Side-chain swaps in a minibinder against an Arthrobacter NYN domain protein

The target is an NYN domain-containing protein from an unclassified Arthrobacter.

Target sequence: MAVSSFKRRKIMERIAVFLDYGNVHMLGHDLFGHGMDKRDTYVNPRLLGDRVVGKRRNASELAGVFVFRGEPSKFRDSVGAATFRKQKSRWAADPLVTGTYLPLRYQDDRRPPKETGVDVRMSLNLVKAAQSGDYDAIVVFTGDGDCFPAIEDATQTGTRIEVAAWTDGTGFKGSLATALAVNRLGLWCHRLNDDDFWDCQDLPLPAAA

Starting minibinder: MLDNMSFDEIIEFIKRRFESAEDVEELIKEYRDILEEIYASDNGNEEVLERAFQLFMERRRELKAR

Folding the sequences together gives this model.
Amino acid sequence: MAVSSFKRRKIMERIAVFLDYGNVHMLGHDLFGHGMDKRDTYVNPRLLGDRVVGKRRNASELAGVFVFRGEPSKFRDSVGAATFRKQKSRWAADPLVTGTYLPLRYQDDRRPPKETGVDVRMSLNLVKAAQSGDYDAIVVFTGDGDCFPAIEDATQTGTRIEVAAWTDGTGFKGSLATALAVNRLGLWCHRLNDDDFWDCQDLPLPAAA
Amino acid sequence: MLDNMSFDEIIEFIKRRFESAEDVEELIKEYRDILEEIYASDNGNEEVLERAFQLFMERRRELKAR
């Protein structure tokens, strides 16, 4: 049939998935990790992107997974840095996975390091992606309430915005951004459970030598 | 002790450990213990780790299907 009809056929929607990786990893680990070491419960970004897209009602394909994460210092956390280097290499081999990594900010000895600036970078990239017209929908997986203004602005571009969260059925524990997106904006939330978490695990990495 | 085993012996040992689990909670505990043993062993390499992960995921599916 010639394009002159212009009537839409059933189309495959192109979906981007944005991952605030620290939240994705640690919120899932806290809910479903069953006492495992956090180094053994990393989520595979591609598998998670595929799982989220597979839950959508419309025929959909994953167009990209965008990972935002703090990078450990080899001087302050040599084991974490070695593991992260291997993870980056593994994920970079997948053409649909794009990582944006910023150095972790190390504070005093009593506090864990912070992902300073990661939420800002993710927020800027989210709004740009929503404005681009490249995607039929963008799914945002974050627990950080500081990203809510970016989620709100993204909805105003005309691109469909959805969210994803881990849940054991008792709510969005630890995810203020999800609660705000659902309750204030009425956004669809892809609820991911224990089976989703374990089905999307990344292959563990050997201990750094 | 994995240090005294060939690759095939290690894989069979891991398989037997996961088969002994009666539910998913027990399986995850066995998996945690196996990972610690792999990390501590000179014979615990990336191939062993990958195979252990695959066996864990297979056994988990079996227990969930009950």

Every structure here is a prediction, and every outcome is inferred from those structures, not measured.

1. The first candidate has phenylalanine in place of Leu49 and tyrosine in place of Phe56, both in the binder's third helix. The pair is predicted to be severely damaging. Leu49 originally rests against target loop residues Pro204, Leu205 and Pro206, and Phe56 against target Trp198. The candidate has no reliable placement on the target, so either the bulkier ring or the added hydroxyl could be responsible. The starting sequence remains the working design.

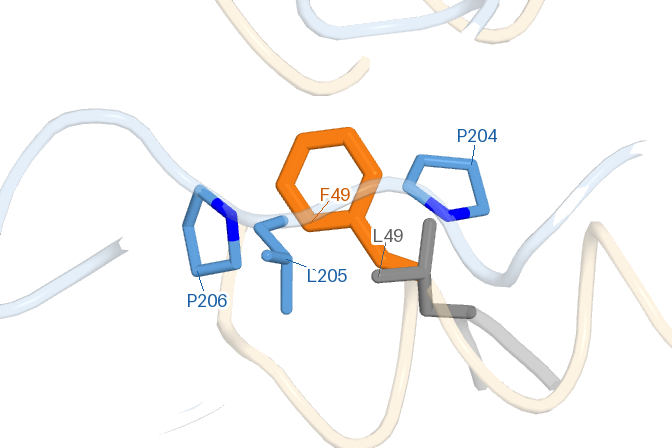
Phenylalanine in place of binder Leu49 near target Pro204, Leu205 and Pro206, with the old side chain gray, the new one orange and target residues blue. Throughout, dashed lines are the polar contacts of just the one model drawn; the description keeps to bonds found in a majority of the models.

2. With tryptophan in place of Arg32 in the second helix and leucine in place of Phe56, the binder is predicted to bind far more weakly. Arg32 had lain against target Met36, and Phe56 against target Trp198. Both replacements are hydrophobic, but tryptophan is bulky and rigid, and leucine lacks a flat aromatic face. No dependable complex emerges to show which matters, and both swaps are dropped.

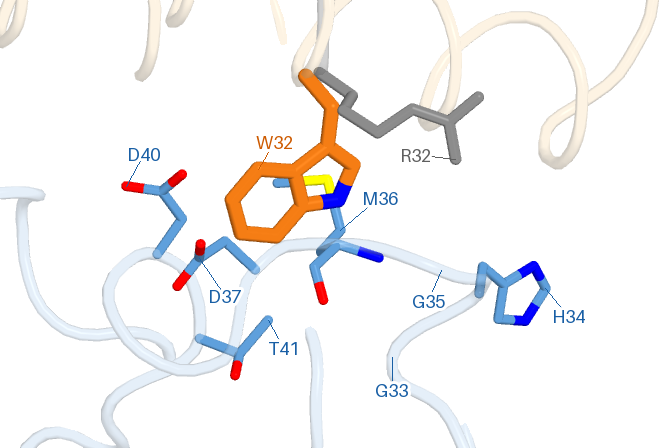
Tryptophan in place of binder Arg32, overlaid on the earlier design's pose near target Met36, Asp37 and Asp40.

3. Asparagine in place of Phe53, in the third helix, is predicted to be very damaging on its own. The phenyl ring reaches target Gln201, Leu203 and Pro204, whereas asparagine touches only Pro204. A short polar amide probably cannot cover this stretch of loop as a large ring does. Phe53 stays.

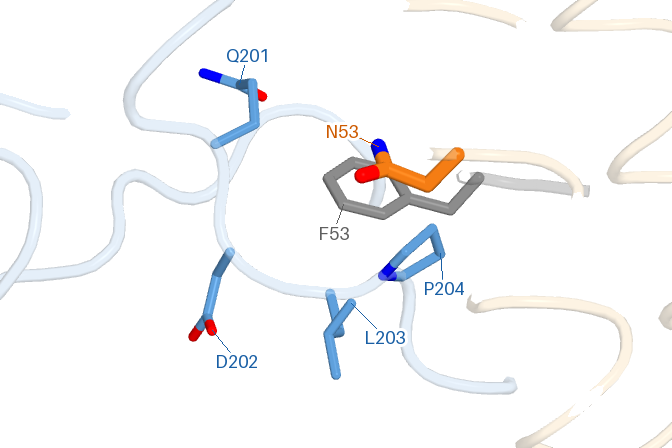
Asparagine in place of binder Phe53, beside target residues Gln201 to Pro204.

4. Phenylalanine in place of Glu50, also in the third helix, is predicted to be advantageous. Glutamate lies against target Leu203, and the ring keeps that contact while adding Leu205. Leucines offer a carboxylate no polar partner, so the gain plausibly comes from matching a nonpolar patch with a nonpolar side chain. This candidate becomes the working design.

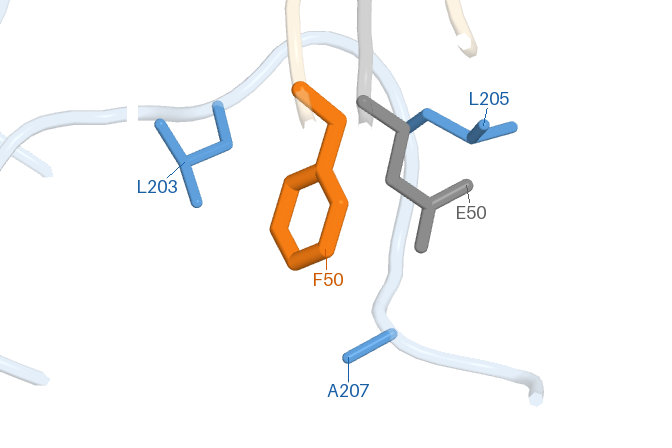
Phenylalanine in place of binder Glu50, with target Leu203, Leu205 and Ala207.

5. This candidate carries histidine in place of Tyr39 in the second helix and histidine in place of Lys64 in the third. The swaps are predicted to be tolerated, with no clear gain. Like the tyrosine, binder His39 leans on target Arg39 and Asp40 and hydrogen-bonds to Asp40. His64 gives up lysine's salt bridges to target Asp194 and Asp195 and only grazes Asp195, which suggests that those bridges are dispensable here. Neither swap is kept.

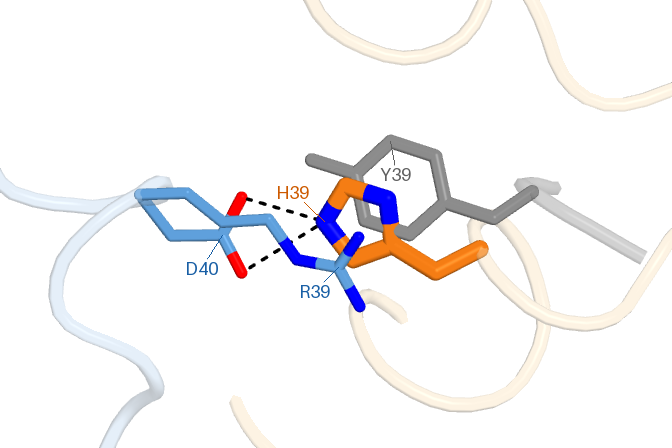
Histidine in place of binder Tyr39, next to target Arg39 and Asp40.

6. Valine in place of Ile28 in the second helix, together with glutamine in place of Met57 in the third, leaves predicted binding about the same. Valine retains isoleucine's contact with target Met36 and also meets Trp198. Glutamine trades methionine's packing against target Trp198 and Asp199 for a hydrogen bond to the Trp198 backbone. Nearby, binder Arg60 loses its salt bridge to target Asp194 and gains one to Asp199. These exchanges may simply balance, and the working design is unchanged.

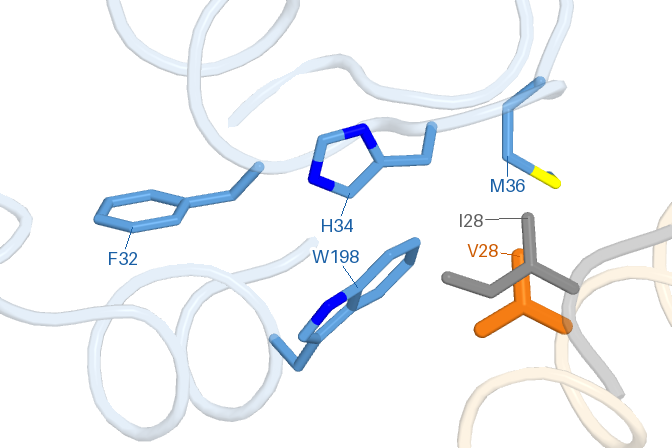
Valine in place of binder Ile28, among target Phe32, His34, Met36 and Trp198.

7. Given tryptophan in place of Phe53, the binder is predicted to bind more weakly. In the working design, Phe53 fits against target Trp198, Gln201 and Leu203, but the larger indole holds only Leu203. Since asparagine also fares poorly, the site seems to need a ring of suitable size and shape, and extra hydrophobic area is no substitute. The swap is set aside.

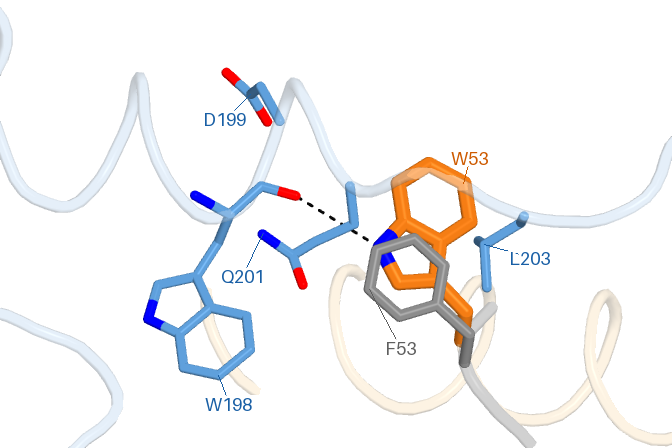
Tryptophan in place of binder Phe53, with target Trp198, Asp199, Gln201 and Leu203.

8. Aspartate in place of Arg32, combined with tyrosine in place of Phe56, is predicted to be severely damaging. The original residues contact target Met36 and Trp198, respectively, and the candidate cannot be positioned with any certainty. Aspartate might be repelled by target Asp37 and Asp40, but Tyr56 is also shared with the first candidate, so the cause stays open. Both swaps are discarded.

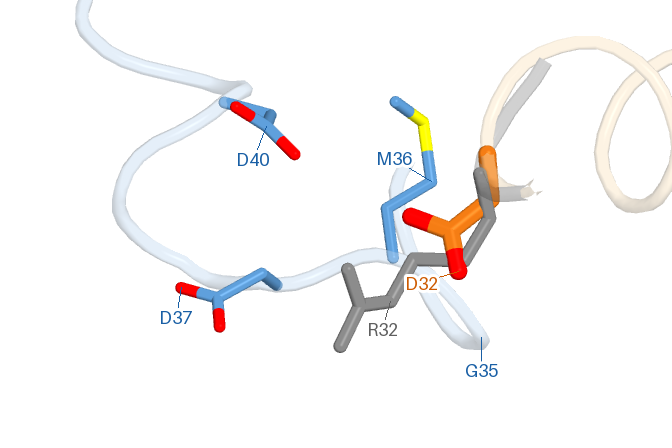
Aspartate in place of binder Arg32, near target Gly35, Met36, Asp37 and Asp40.

9. Much weaker binding is predicted for asparagine in place of Tyr31, in the second helix. The tyrosine sits against target Met36, and aromatic rings are good partners for methionine's sulfur-containing side chain. Without it, no convincing binding arrangement is found. The ring may support the interface, the packing of the binder's own helices, or both. Tyr31 is retained.

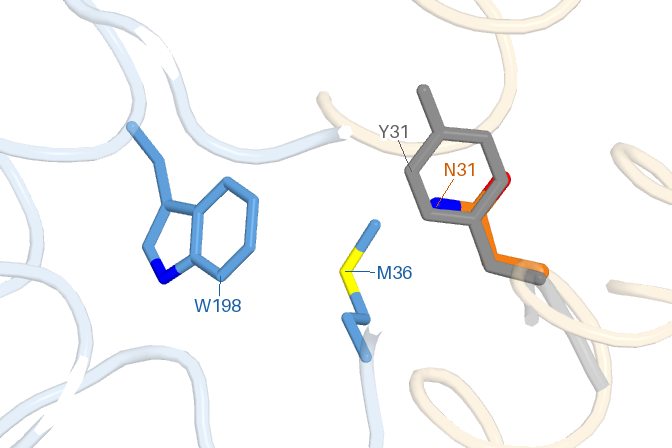
Asparagine in place of binder Tyr31, with target Met36 and Trp198.

10. The next candidate has glycine in place of Arg32 and tyrosine in place of Phe53. It is predicted to bind more tightly. Tyr53 keeps the packing against target Gln201 and Leu203, and its contact with Trp198 becomes a hydrogen bond to the backbone. Gly32 only brushes target Met36 and Asp40, where arginine had rested on Met36. Elsewhere, binder Tyr31 gains contact with target Trp198, while Tyr39 loses its hydrogen bond and packing with target Asp40. Adding a hydroxyl to a ring that already fits is an appealing explanation, but the glycine may contribute too. Both swaps enter the working design.

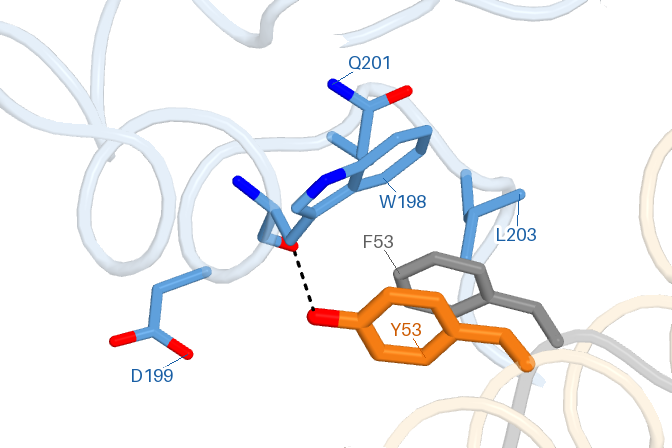
Tyrosine in place of binder Phe53, with target Trp198, Asp199, Gln201 and Leu203.

11. Tyrosine in place of Phe56 and histidine in place of Lys64 are together predicted to be highly damaging. Tyr56 still lies against target Trp198. His64 forfeits the salt bridges to target Asp194 and Asp195, and binder Met57 loses touch with target Asp199. Because His64 was tolerated in candidate 5, while every candidate with Tyr56 has fallen sharply, suspicion rests on the tyrosine. Its hydroxyl may be poorly accommodated, though the contacts do not show this. Neither swap is adopted.

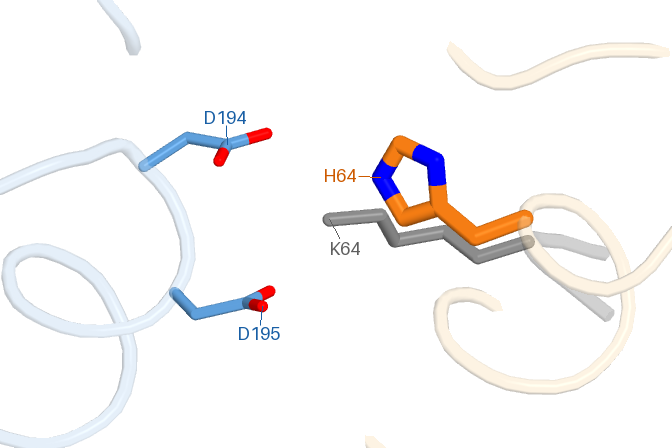
Histidine in place of binder Lys64, beside target Asp194 and Asp195.

12. With arginine in place of Tyr39 and arginine in place of Leu49, the binder is predicted to bind more tightly. In the working design, Tyr39 hardly reaches target Asp40 and Leu49 has no persistent partner. The binder's new Arg39 forms salt bridges with target Asp37 and Asp40, and it packs against the target's own Arg39 despite their like charges. Binder Arg49 settles against target Leu203, as arginine's long nonpolar stem allows. The salt bridges may outweigh the repulsion, although the credit cannot be divided between the swaps. Both are carried forward.

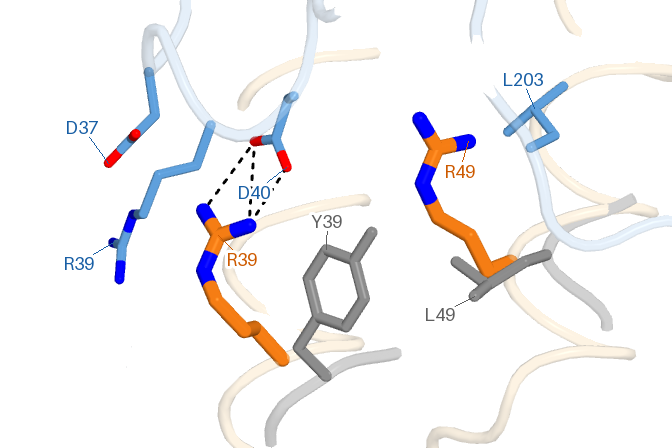
Arginines in place of binder Tyr39 and Leu49, with target Asp37, Arg39, Asp40 and Leu203.

13. Asparagine in place of Ser6, in a binder loop, and lysine in place of Glu25, in the second helix, are predicted to be neutral. Neither position makes lasting contact with the target before or after, which probably explains why even a charge reversal has little effect. The working design stands.

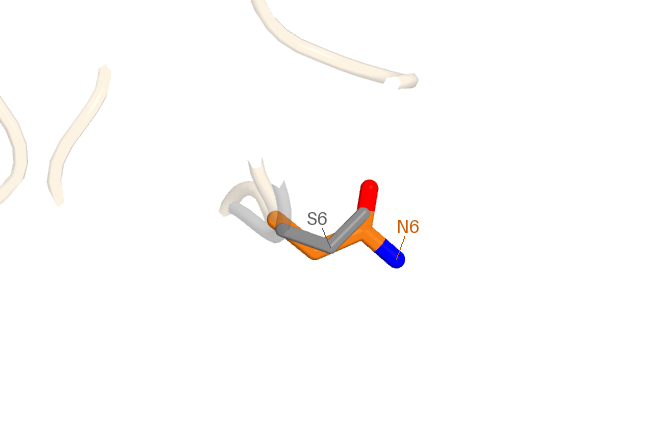
Asparagine in place of binder Ser6, with no target residue near enough to be drawn.

14. Putting tyrosine in place of Leu35, in the second helix, and serine in place of Tyr53 is predicted to be very damaging. Leu35 had nestled against target Asp40, while Tyr53 bonded to the target's Trp198 backbone and covered Gln201 and Leu203. The candidate yields no trustworthy complex. Serine has a hydroxyl but lacks the ring and its reach, so the result echoes that of Asn53, although crowding by Tyr35 is also possible. Both swaps are left behind.

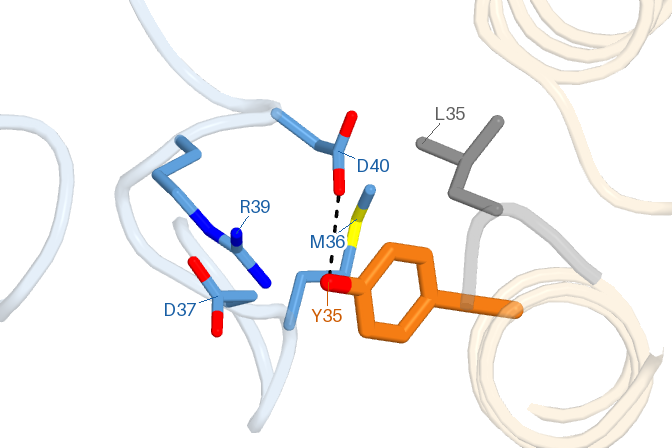
Tyrosine in place of binder Leu35, near target Met36, Asp37, Arg39 and Asp40.

15. Tyrosine in place of Arg60, in the third helix, is predicted to be tolerated, with binding essentially unchanged. Arginine forms salt bridges with target Asp194 and Asp195 and packs against Asp195 and Trp198. Tyrosine preserves the packing and hydrogen-bonds to both aspartates, including the Asp195 backbone. Binder Arg61 also gains a salt bridge to target Asp199. These bonds appear to make up for the lost charge, but with no clear benefit, Arg60 stays.

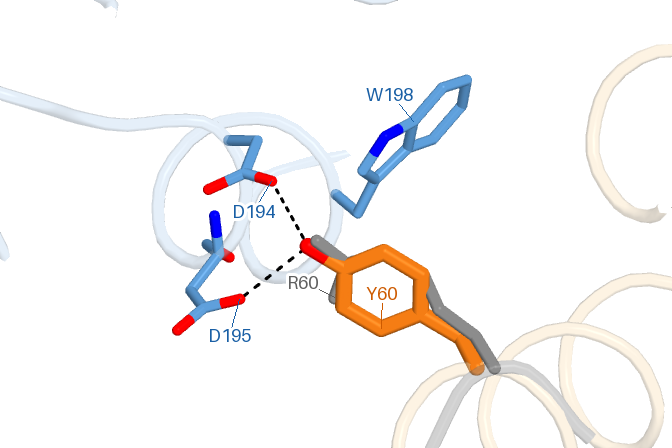
Tyrosine in place of binder Arg60, with target Asp194, Asp195 and Trp198.

16. A candidate with lysine in place of Arg49 and histidine in place of Arg60 is predicted to bind more weakly. Lys49 contacts target Leu203 as arginine does. His60 still touches target Trp198 but no longer engages Asp194 or Asp195. Shorter than arginine or tyrosine and usually uncharged, histidine is the likelier cause, though it is not tested alone. Both arginines remain.

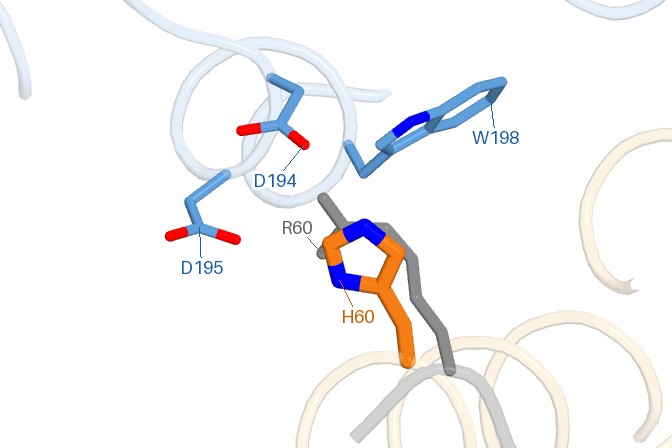
Histidine in place of binder Arg60, with target Asp194, Asp195 and Trp198.

17. Tyrosine in place of Phe50 makes no real difference to predicted binding. Either ring lies against target Leu203, Leu205 and Pro206, and the hydroxyl adds no hydrogen bond to the target. The shared aromatic surface seems to be what counts, and Phe50 is kept.

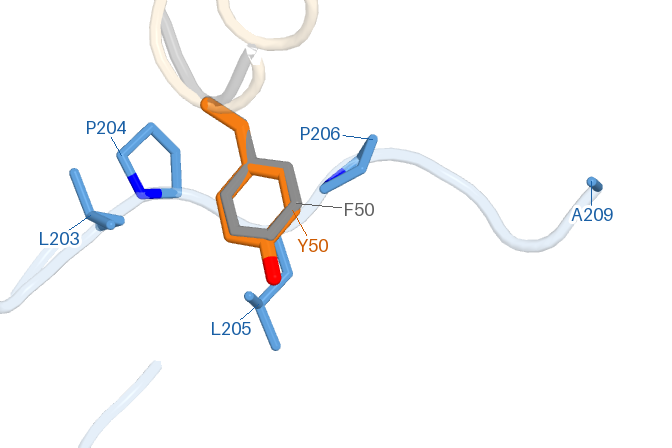
Tyrosine in place of binder Phe50, beside target residues Leu203 to Pro206 and Ala209.

The best design overall is candidate 12, which carries Gly32, Arg39, Arg49, Phe50 and Tyr53. It is predicted to bind far more tightly than the starting minibinder, and its interface is modelled with confidence.

Final sequence: MLDNMSFDEIIEFIKRRFESAEDVEELIKEYGDILEEIRASDNGNEEVRFRAYQLFMERRRELKAR

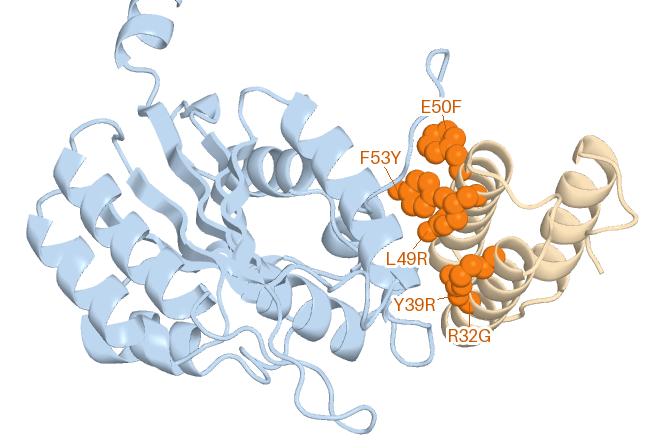
The whole final complex, with the target pale blue, the binder pale orange and the side chains that differ from the start shown as orange spheres.

The predictions favor a binder that covers the target's nonpolar patches with well-fitting rings. Binder position 50 suits phenylalanine or tyrosine against target Leu203, Leu205 and Pro206. Position 53 suits a six-membered ring, with tyrosine also able to bond to the target's Trp198 backbone. Binder Tyr31 and Phe56 are best preserved against target Met36 and Trp198, while the neighboring positions 28 and 57 accept valine and glutamine together.

For the target's acidic residues, the predictions favor long side chains that can pair charges or donate hydrogen bonds: arginine at binder position 39 for Asp37 and Asp40, and arginine or tyrosine at position 60 for Asp194 and Asp195. Lys64 adds salt bridges but appears less essential. Gly32 and Arg49 belong to favorable pairs of swaps, so their individual value is unknown.

The clearest things to avoid in the binder are asparagine at position 31 or 53 and tryptophan at 53. Tyrosine or leucine at 56, serine at 53 and histidine at 60 also look unfavorable, although each is seen only alongside another swap.